Interviewer: What is the target?

Designer: A DUF416 domain-containing protein from Pseudomonas, possibly just one domain of it.

Interviewer: Here is the target sequence: MTFPSEGKQILLGALRVLTPTERAKFSAWCLYYFETDPGIIVFFEKVLGGQAKNWVASLARRLWSYDGSADISQSDLSFLEVLDWDVDAVSESDIDVSQGLTDYLAAAAFAVKGVLTGREEDIYACSENVINRLDYLMSFNEYETNEDLVEAEFESQVDFLRSVSSGQLKIDWSR

And the starting binder, a 65-residue minibinder: YTEEQEAELEQIHQDFEDSYADLVKEFEEAGDDSPEAKEQFKTKFKGILLRFRYDRIRHALRYGR

Modelled complex:
Amino acid sequence: MTFPSEGKQILLGALRVLTPTERAKFSAWCLYYFETDPGIIVFFEKVLGGQAKNWVASLARRLWSYDGSADISQSDLSFLEVLDWDVDAVSESDIDVSQGLTDYLAAAAFAVKGVLTGREEDIYACSENVINRLDYLMSFNEYETNEDLVEAEFESQVDFLRSVSSGQLKIDWSR
Amino acid sequence: YTEEQEAELEQIHQDFEDSYADLVKEFEEAGDDSPEAKEQFKTKFKGILLRFRYDRIRHALRYGR
Repeated sequence: MTFPSEGKQILLGALRVLTPTERAKFSAWCLYYFETDPGIIVFFEKVLGGQAKNWVASLARRLWSYDGSADISQSDLSFLEVLDWDVDAVSESDIDVSQGLTDYLAAAAFAVKGVLTGREEDIYACSENVINRLDYLMSFNEYETNEDLVEAEFESQVDFLRSVSSGQLKIDWSR
Repeated sequence: YTEEQEAELEQIHQDFEDSYADLVKEFEEAGDDSPEAKEQFKTKFKGILLRFRYDRIRHALRYGR
């Protein structure tokens, strides 16, 4: 855990008051972040294949439209758990995107776990992977940005959770 | 976690600490402060961190239910 416990408690509190469908939408929105990083997506296809990549993208859509049905199940976790590559054999040029792919798959797995368990802590664990990716990029990138990417993501997550709980959720899931 | 699951998690942390300590020792013994040397240290540390975070996440998914 690399973030202040106050931030964690804010997100957990916001998650605690959401319905299961609202929590699933938040998880899907978190997963959409990773789809916007073409380096992660190219690497995903390279090491695990296009079918696995499309399956995870489809999972995000299933989470976005989740209505409490049995569409999300333990078999989804089992599928994610077998997605594996040799992290020790990754080339130097692929290390950063390999790290990003681990965050993406962890987020997907915790999203499914959170739907299955009903625990807000699992949905928080999903969202934490977006924070961890951004923290990684800030820690190791040579280029400065004009803003703290981690703080901006935290604020966006809080804003999303407040909008969904108030019924003002945007239709567009874009990040 | 069971005793076995805790021991596995402890081993993941120990492997990270050992790998990091070895890297720091290698860097200090080389005594090279060039930009190239610093970039190599960063790349090697990223590899150690990748293994550590991968193992931590998979442990949590298997046992943190």

Where do they meet?

Designer: The binder's second helix lies across several target helices and an acidic loop. Residues numbered up to 65 here are the binder's, and higher ones are the target's. All structures and outcomes we discuss are computed predictions, not measurements. Each mutant is built on and compared with the reference, the best design so far.

Interviewer: Take K to L at position 46 and R to I at 53. K46 touches I95 and F140 and pairs with D96; R53 touches Q99 and pairs with D103. Is predicted binding weaker?

Designer: Yes, far weaker, with no reliable pose. Losing both salt bridges is a plausible cause.

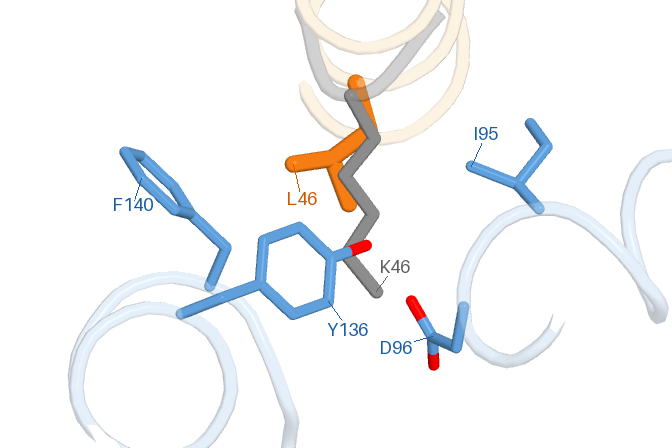
K to L at position 46 near I95, D96 and F140, with the old side chain gray, the new one orange and target residues blue. Dashes in these pictures mark polar contacts in a single prediction; a bond that most other predictions lack is treated as absent in the text.

Interviewer: Predict the effect of K to D at position 46, with R to Q at 65, a loop residue grazing K113.

Designer: Probably weaker engagement. D46 hydrogen-bonds to Q99 and Y136, but these seem a poor substitute for pairing with D96. Q65 stays peripheral.

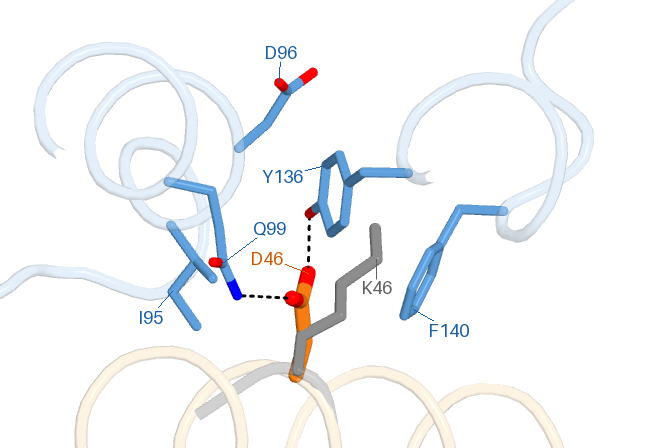
K to D at position 46, with I95, D96, Q99, Y136 and F140.

Interviewer: F45 rests against F140. Would F to M at position 45, with K to Y at 46, loosen the modelled grip?

Designer: Yes, greatly, and no dependable pose emerges. The lysine's charge is missing again, though either change could contribute.

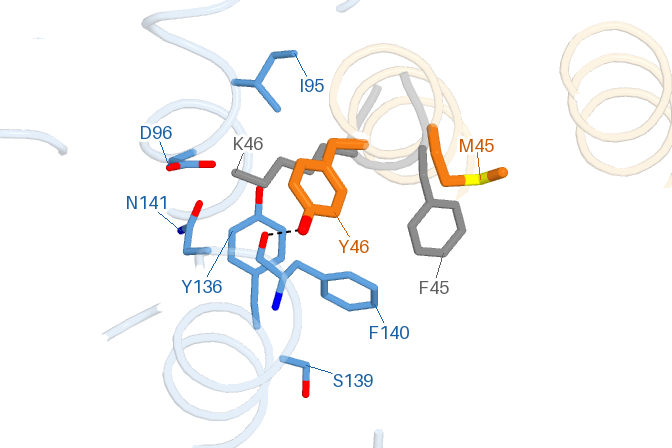
F to M at position 45 and K to Y at 46, near D96 and F140.

Interviewer: L50 nestles against V87, S98 and Q99. Does L to F at position 50, with K to E at 46, bind less well in prediction?

Designer: Yes, much less well, and its placement is uncertain. Glutamate may repel D96, and the ring may crowd leucine's niche.

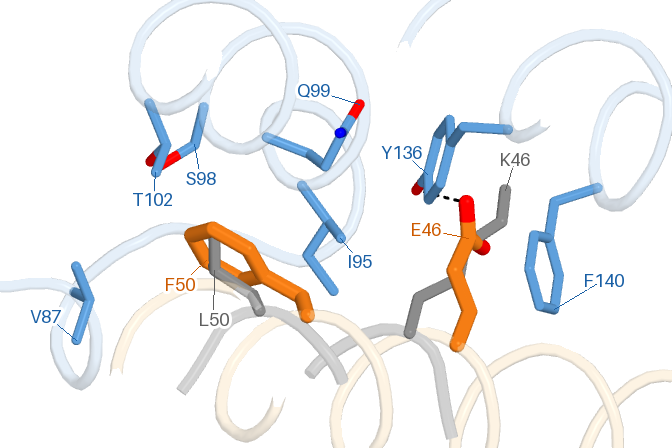
K to E at position 46 and L to F at 50, near V87, I95, Q99 and F140.

Interviewer: R58 hydrogen-bonds to E81's backbone, and A60 brushes F110 and K113. What do you expect from R to K at position 58 with A to L at 60?

Designer: Probably stronger engagement, so this becomes the reference. K58 holds the backbones of E81 and L83 and forms a salt bridge with D84, while L60 leans on F110. Better charge pairing and greater nonpolar contact could both help.

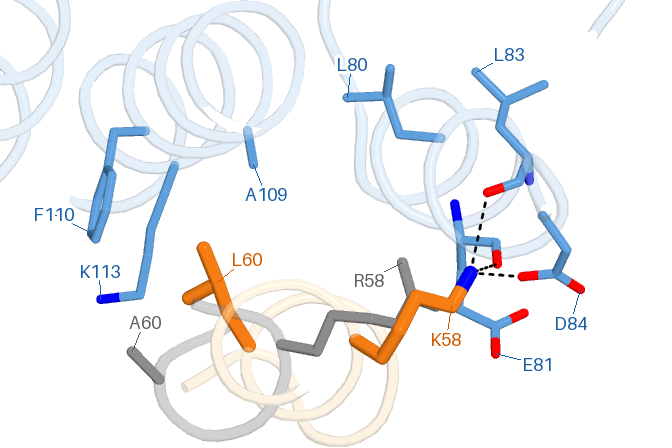
R to K at position 58 and A to L at 60, near E81, L83, D84 and F110.

Interviewer: Besides Q99 and D103, R53 now reaches N129, while R65 grazes K113. Would R to H at position 53 with R to D at 65 cost predicted grip?

Designer: No, it stays about the same, and we keep the reference. D65 makes no lasting contact. H53 hydrogen-bonds to Q99, perhaps offsetting the lost D103 bridge.

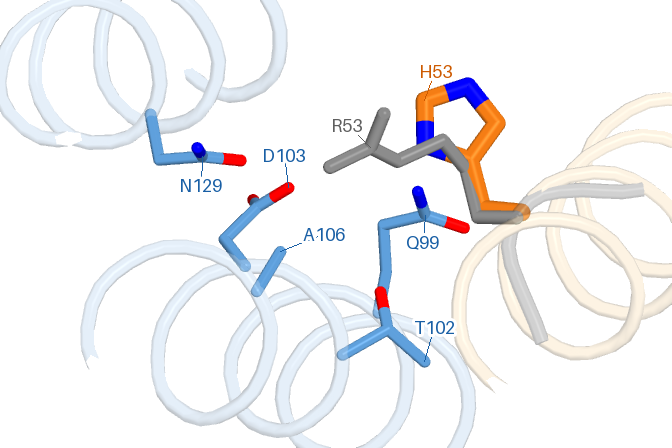
R to H at position 53, with Q99, D103 and N129.

Interviewer: R51 pairs with D88, and R62 skims E81. Is binding expected to suffer with R to E at position 51 and R to K at 62?

Designer: Yes, it is weaker. K62 still only skims E81, but E51 puts negative charge beside D88, likely turning attraction into repulsion.

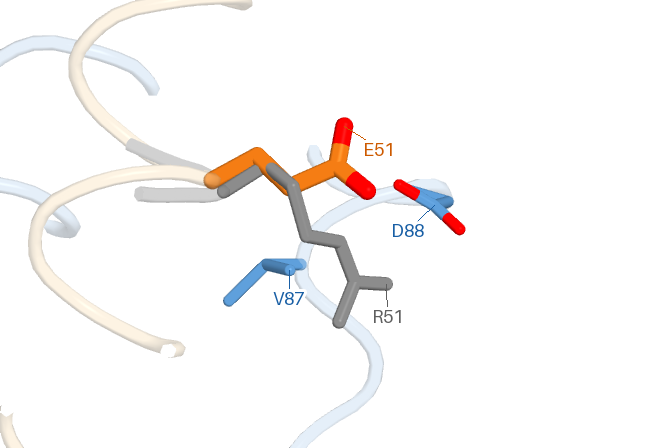
R to E at position 51, with V87 and D88.

Interviewer: F45 touches F140, and L61 meets L80, E81 and A109. Predict the consequence of F to L at position 45 with L to A at 61.

Designer: Probably weaker engagement. L45 still reaches F140, but A61 keeps only E81, so alanine may be too small to cover that patch.

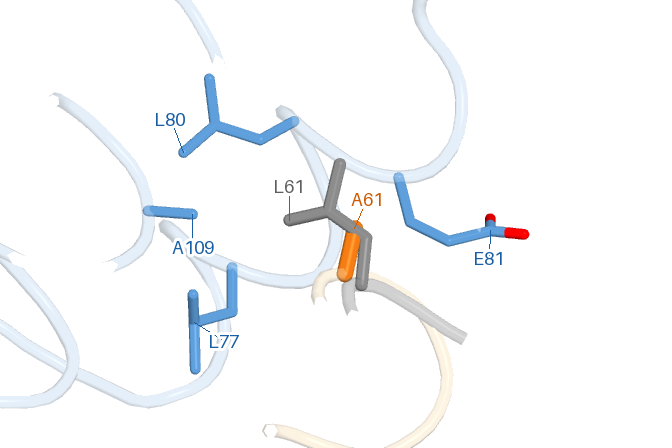
L to A at position 61, with L77, L80, E81 and A109.

Interviewer: G47 has no stable contact. Would G to R at position 47 loosen the computed grip?

Designer: No, it tightens, and this single change carries forward. R47 lies against I95 and hydrogen-bonds to V90's backbone. Its long side chain apparently fills space that glycine leaves empty.

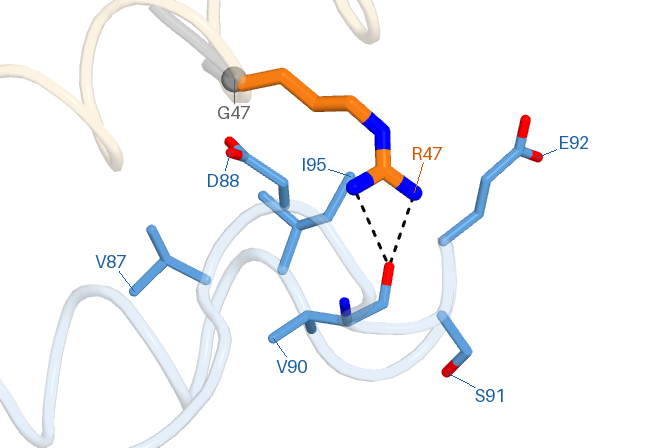
G to R at position 47, with V90, E92 and I95.

Interviewer: From there, try R to F at position 47, with R to N at 62, which skims E81. Weaker in prediction?

Designer: Yes, weaker. N62 remains marginal. F47 contacts V90, E92 and I95 but cannot make the backbone hydrogen bond, which may explain the drop.

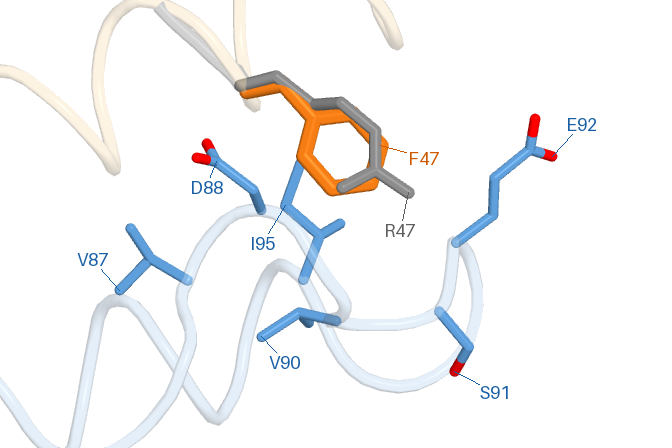
R to F at position 47, with V90, E92 and I95.

Interviewer: What is predicted for K to V at position 46, the D96 partner, with L to N at 50, beside V87, S98 and Q99?

Designer: Probably much weaker engagement. V46 touches I95, Y136 and F140 but has no salt bridge. N50 bonds to I95's backbone yet leaves V87. Losing charge and nonpolar packing could both hurt.

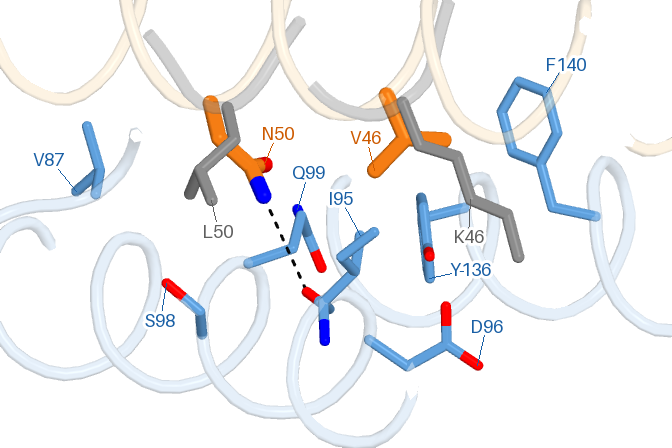
K to V at position 46 and L to N at 50, near V87, I95 and D96.

Interviewer: Consider R to Y at position 47, by V90 and I95, with L to V at 50, by V87. Does the modelled grip slip?

Designer: No, it is about level, so the reference stands. Y47 hydrogen-bonds to the backbones of V90, S91 and E92, and V50 retains V87. Both seem to preserve the useful chemistry.

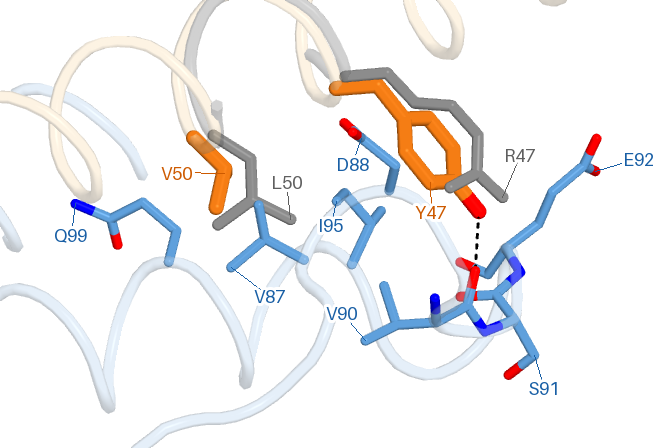
R to Y at position 47 and L to V at 50, near V87, V90, S91 and E92.

Interviewer: K42 touches F140, and T43 touches E92. Does K to H at position 42 with T to V at 43 reduce predicted binding?

Designer: No, it binds about as well and is not kept. H42 loses F140 while V43 retains E92, suggesting a tolerant edge.

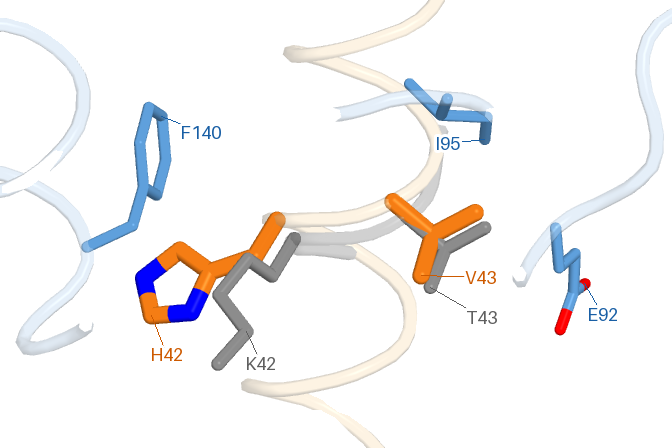
K to H at position 42 and T to V at 43, with E92, I95 and F140.

Interviewer: I57 sits on A106, and L61 on L80, E81 and A109. Predict I to E at position 57 with L to V at 61.

Designer: Probably stronger engagement, making this the reference. E57 still touches A106. V61 meets E81, A109 and F110, and the backbones of L60 and V61 hydrogen-bond to K113, although L60 leaves F110. The helix end may seat better, but neither change can claim sole credit.

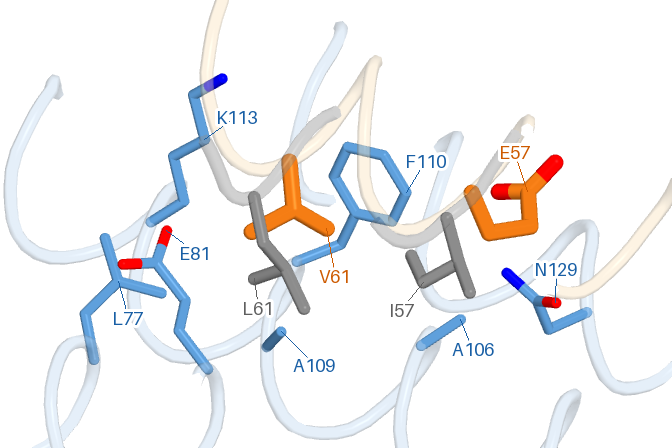
I to E at position 57 and L to V at 61 near A106, A109, F110 and K113, with the old binder overlaid on the new pose.

Interviewer: Y54 hydrogen-bonds to D84 and contacts W85, V87 and T102. Would Y to H at position 54 weaken the predicted hold?

Designer: No, it holds about equally, and the reference stays. H54 keeps D84 and V87, so a smaller polar ring seems sufficient.

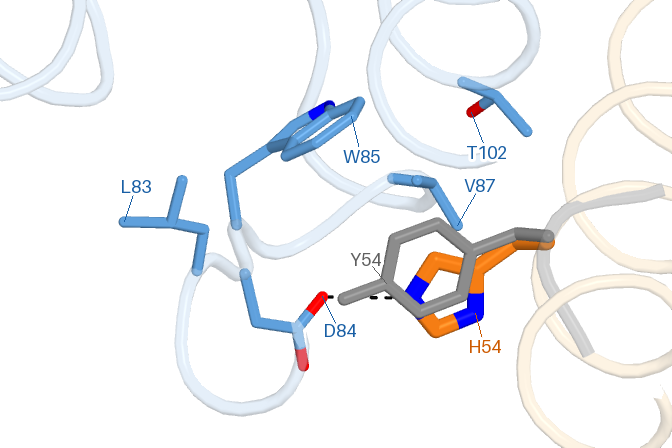
Y to H at position 54, with D84, W85, V87 and T102.

Interviewer: E39 has no persistent contact. Is E to R at position 39 expected to bind less well?

Designer: No, about as well, and it is not adopted. R39 gains a salt bridge with E92, but the contacts do not explain why that brings no benefit.

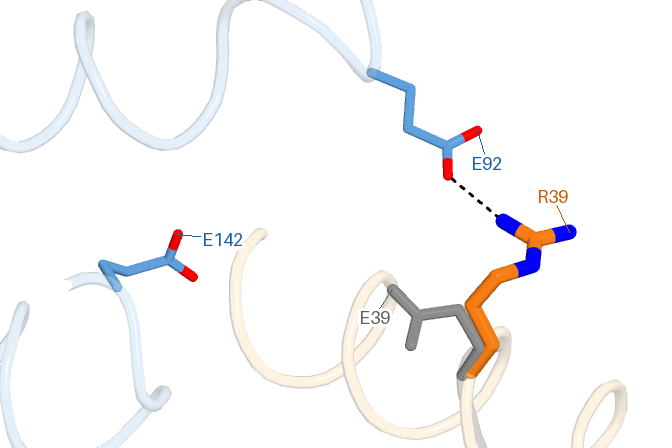
E to R at position 39, with E92 and E142.

Interviewer: What do you predict for E to D at position 39, with L to R at 50, the residue against V87, S98 and Q99?

Designer: Probably far weaker engagement. D39 stays out of contact. R50 touches V87 and bonds to its backbone but abandons S98 and Q99, suggesting a long, charged side chain fits badly.

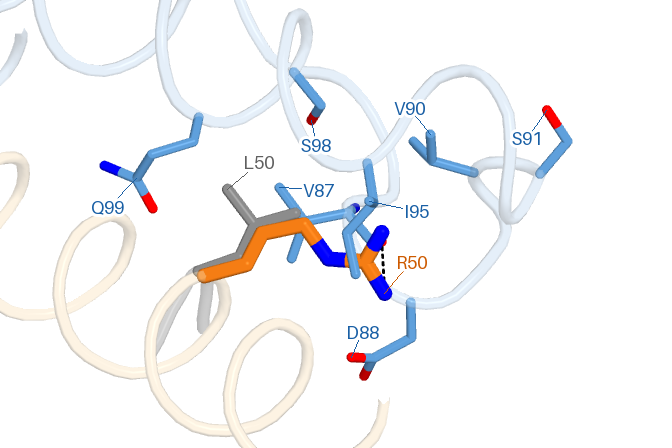
L to R at position 50, with V87, S98 and Q99.

Interviewer: K42 touches F140, and R65 now meets A125 and pairs with E128. Would K to M at position 42 with R to T at 65 loosen the modelled grip?

Designer: No, it is roughly unchanged, so the reference remains. M42 keeps F140 and T65 shifts to F110. The terminal salt bridge looks dispensable.

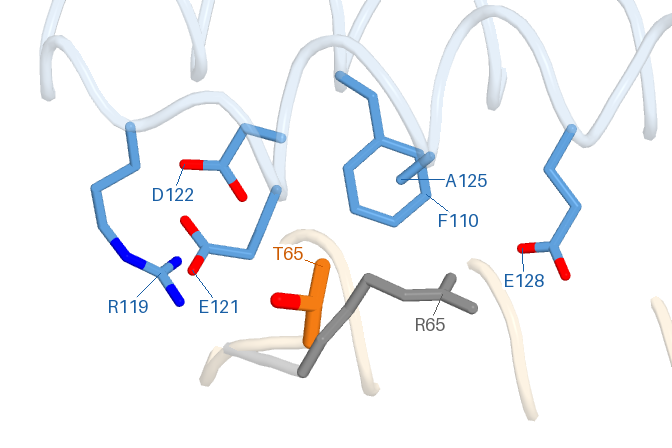
R to T at position 65, with F110, A125 and E128.

Interviewer: Take K to S at position 46, which pairs with D96, and Y to R at 54, which meets D84, W85, V87 and T102. Is predicted binding poorer?

Designer: Yes, far poorer. R54 pairs with D84, but K58 loses its backbone bonds to E81 and L83. S46 hydrogen-bonds to Y136 and Q99 while giving up D96, I95 and F140. Either disruption might be responsible.

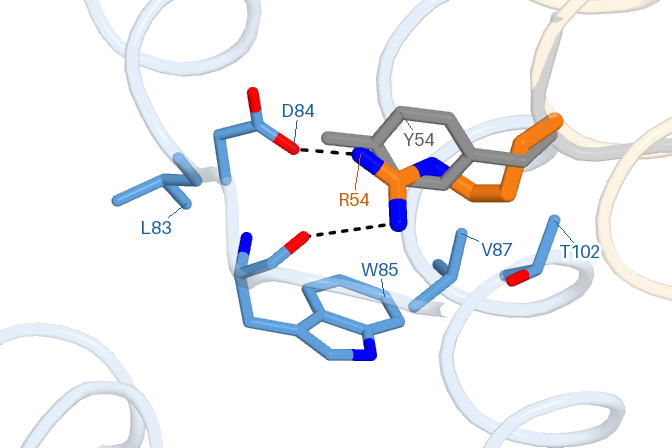
Y to R at position 54, with D84, W85, V87 and T102.

Interviewer: Which design comes out best?

Designer: The one with G to R at position 47, I to E at 57, R to K at 58, A to L at 60 and L to V at 61. It is predicted to bind far better than the start, with a confidently modelled interface: YTEEQEAELEQIHQDFEDSYADLVKEFEEAGDDSPEAKEQFKTKFKRILLRFRYDREKHLVRYGR

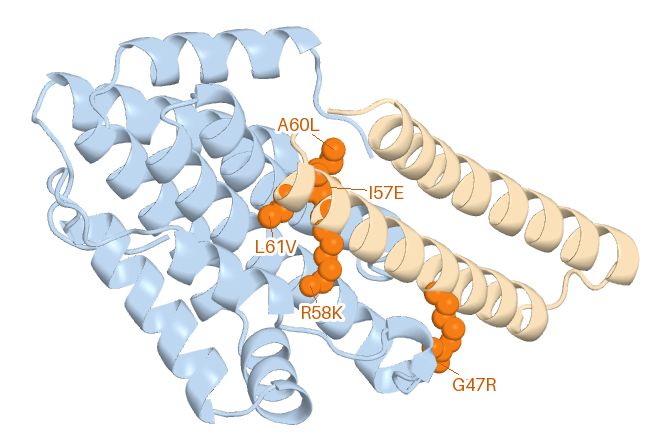
The final complex, with the target pale blue, the binder pale orange and side chains differing from the start as orange spheres.

Interviewer: So what does this target want?

Designer: The predictions favor a helix offering positive charges to acidic residues: K46 to D96, R51 to D88 and K58 to D84. Every mutant replacing K46 fares worse, though each carries a second change. They also favor a long side chain at 47 that hydrogen-bonds to the backbone around V90, leucine or valine at 50, a polar ring at 54, and more than alanine at 61, where valine works alongside E57. F45 and L49 supply nonpolar cover for F140. Positions 39, 42, 43 and 65 look tolerant, and 53 accepts histidine. The predictions argue against acids at 46 or 51, bulky or polar residues at 50, and a purely nonpolar ring at 47.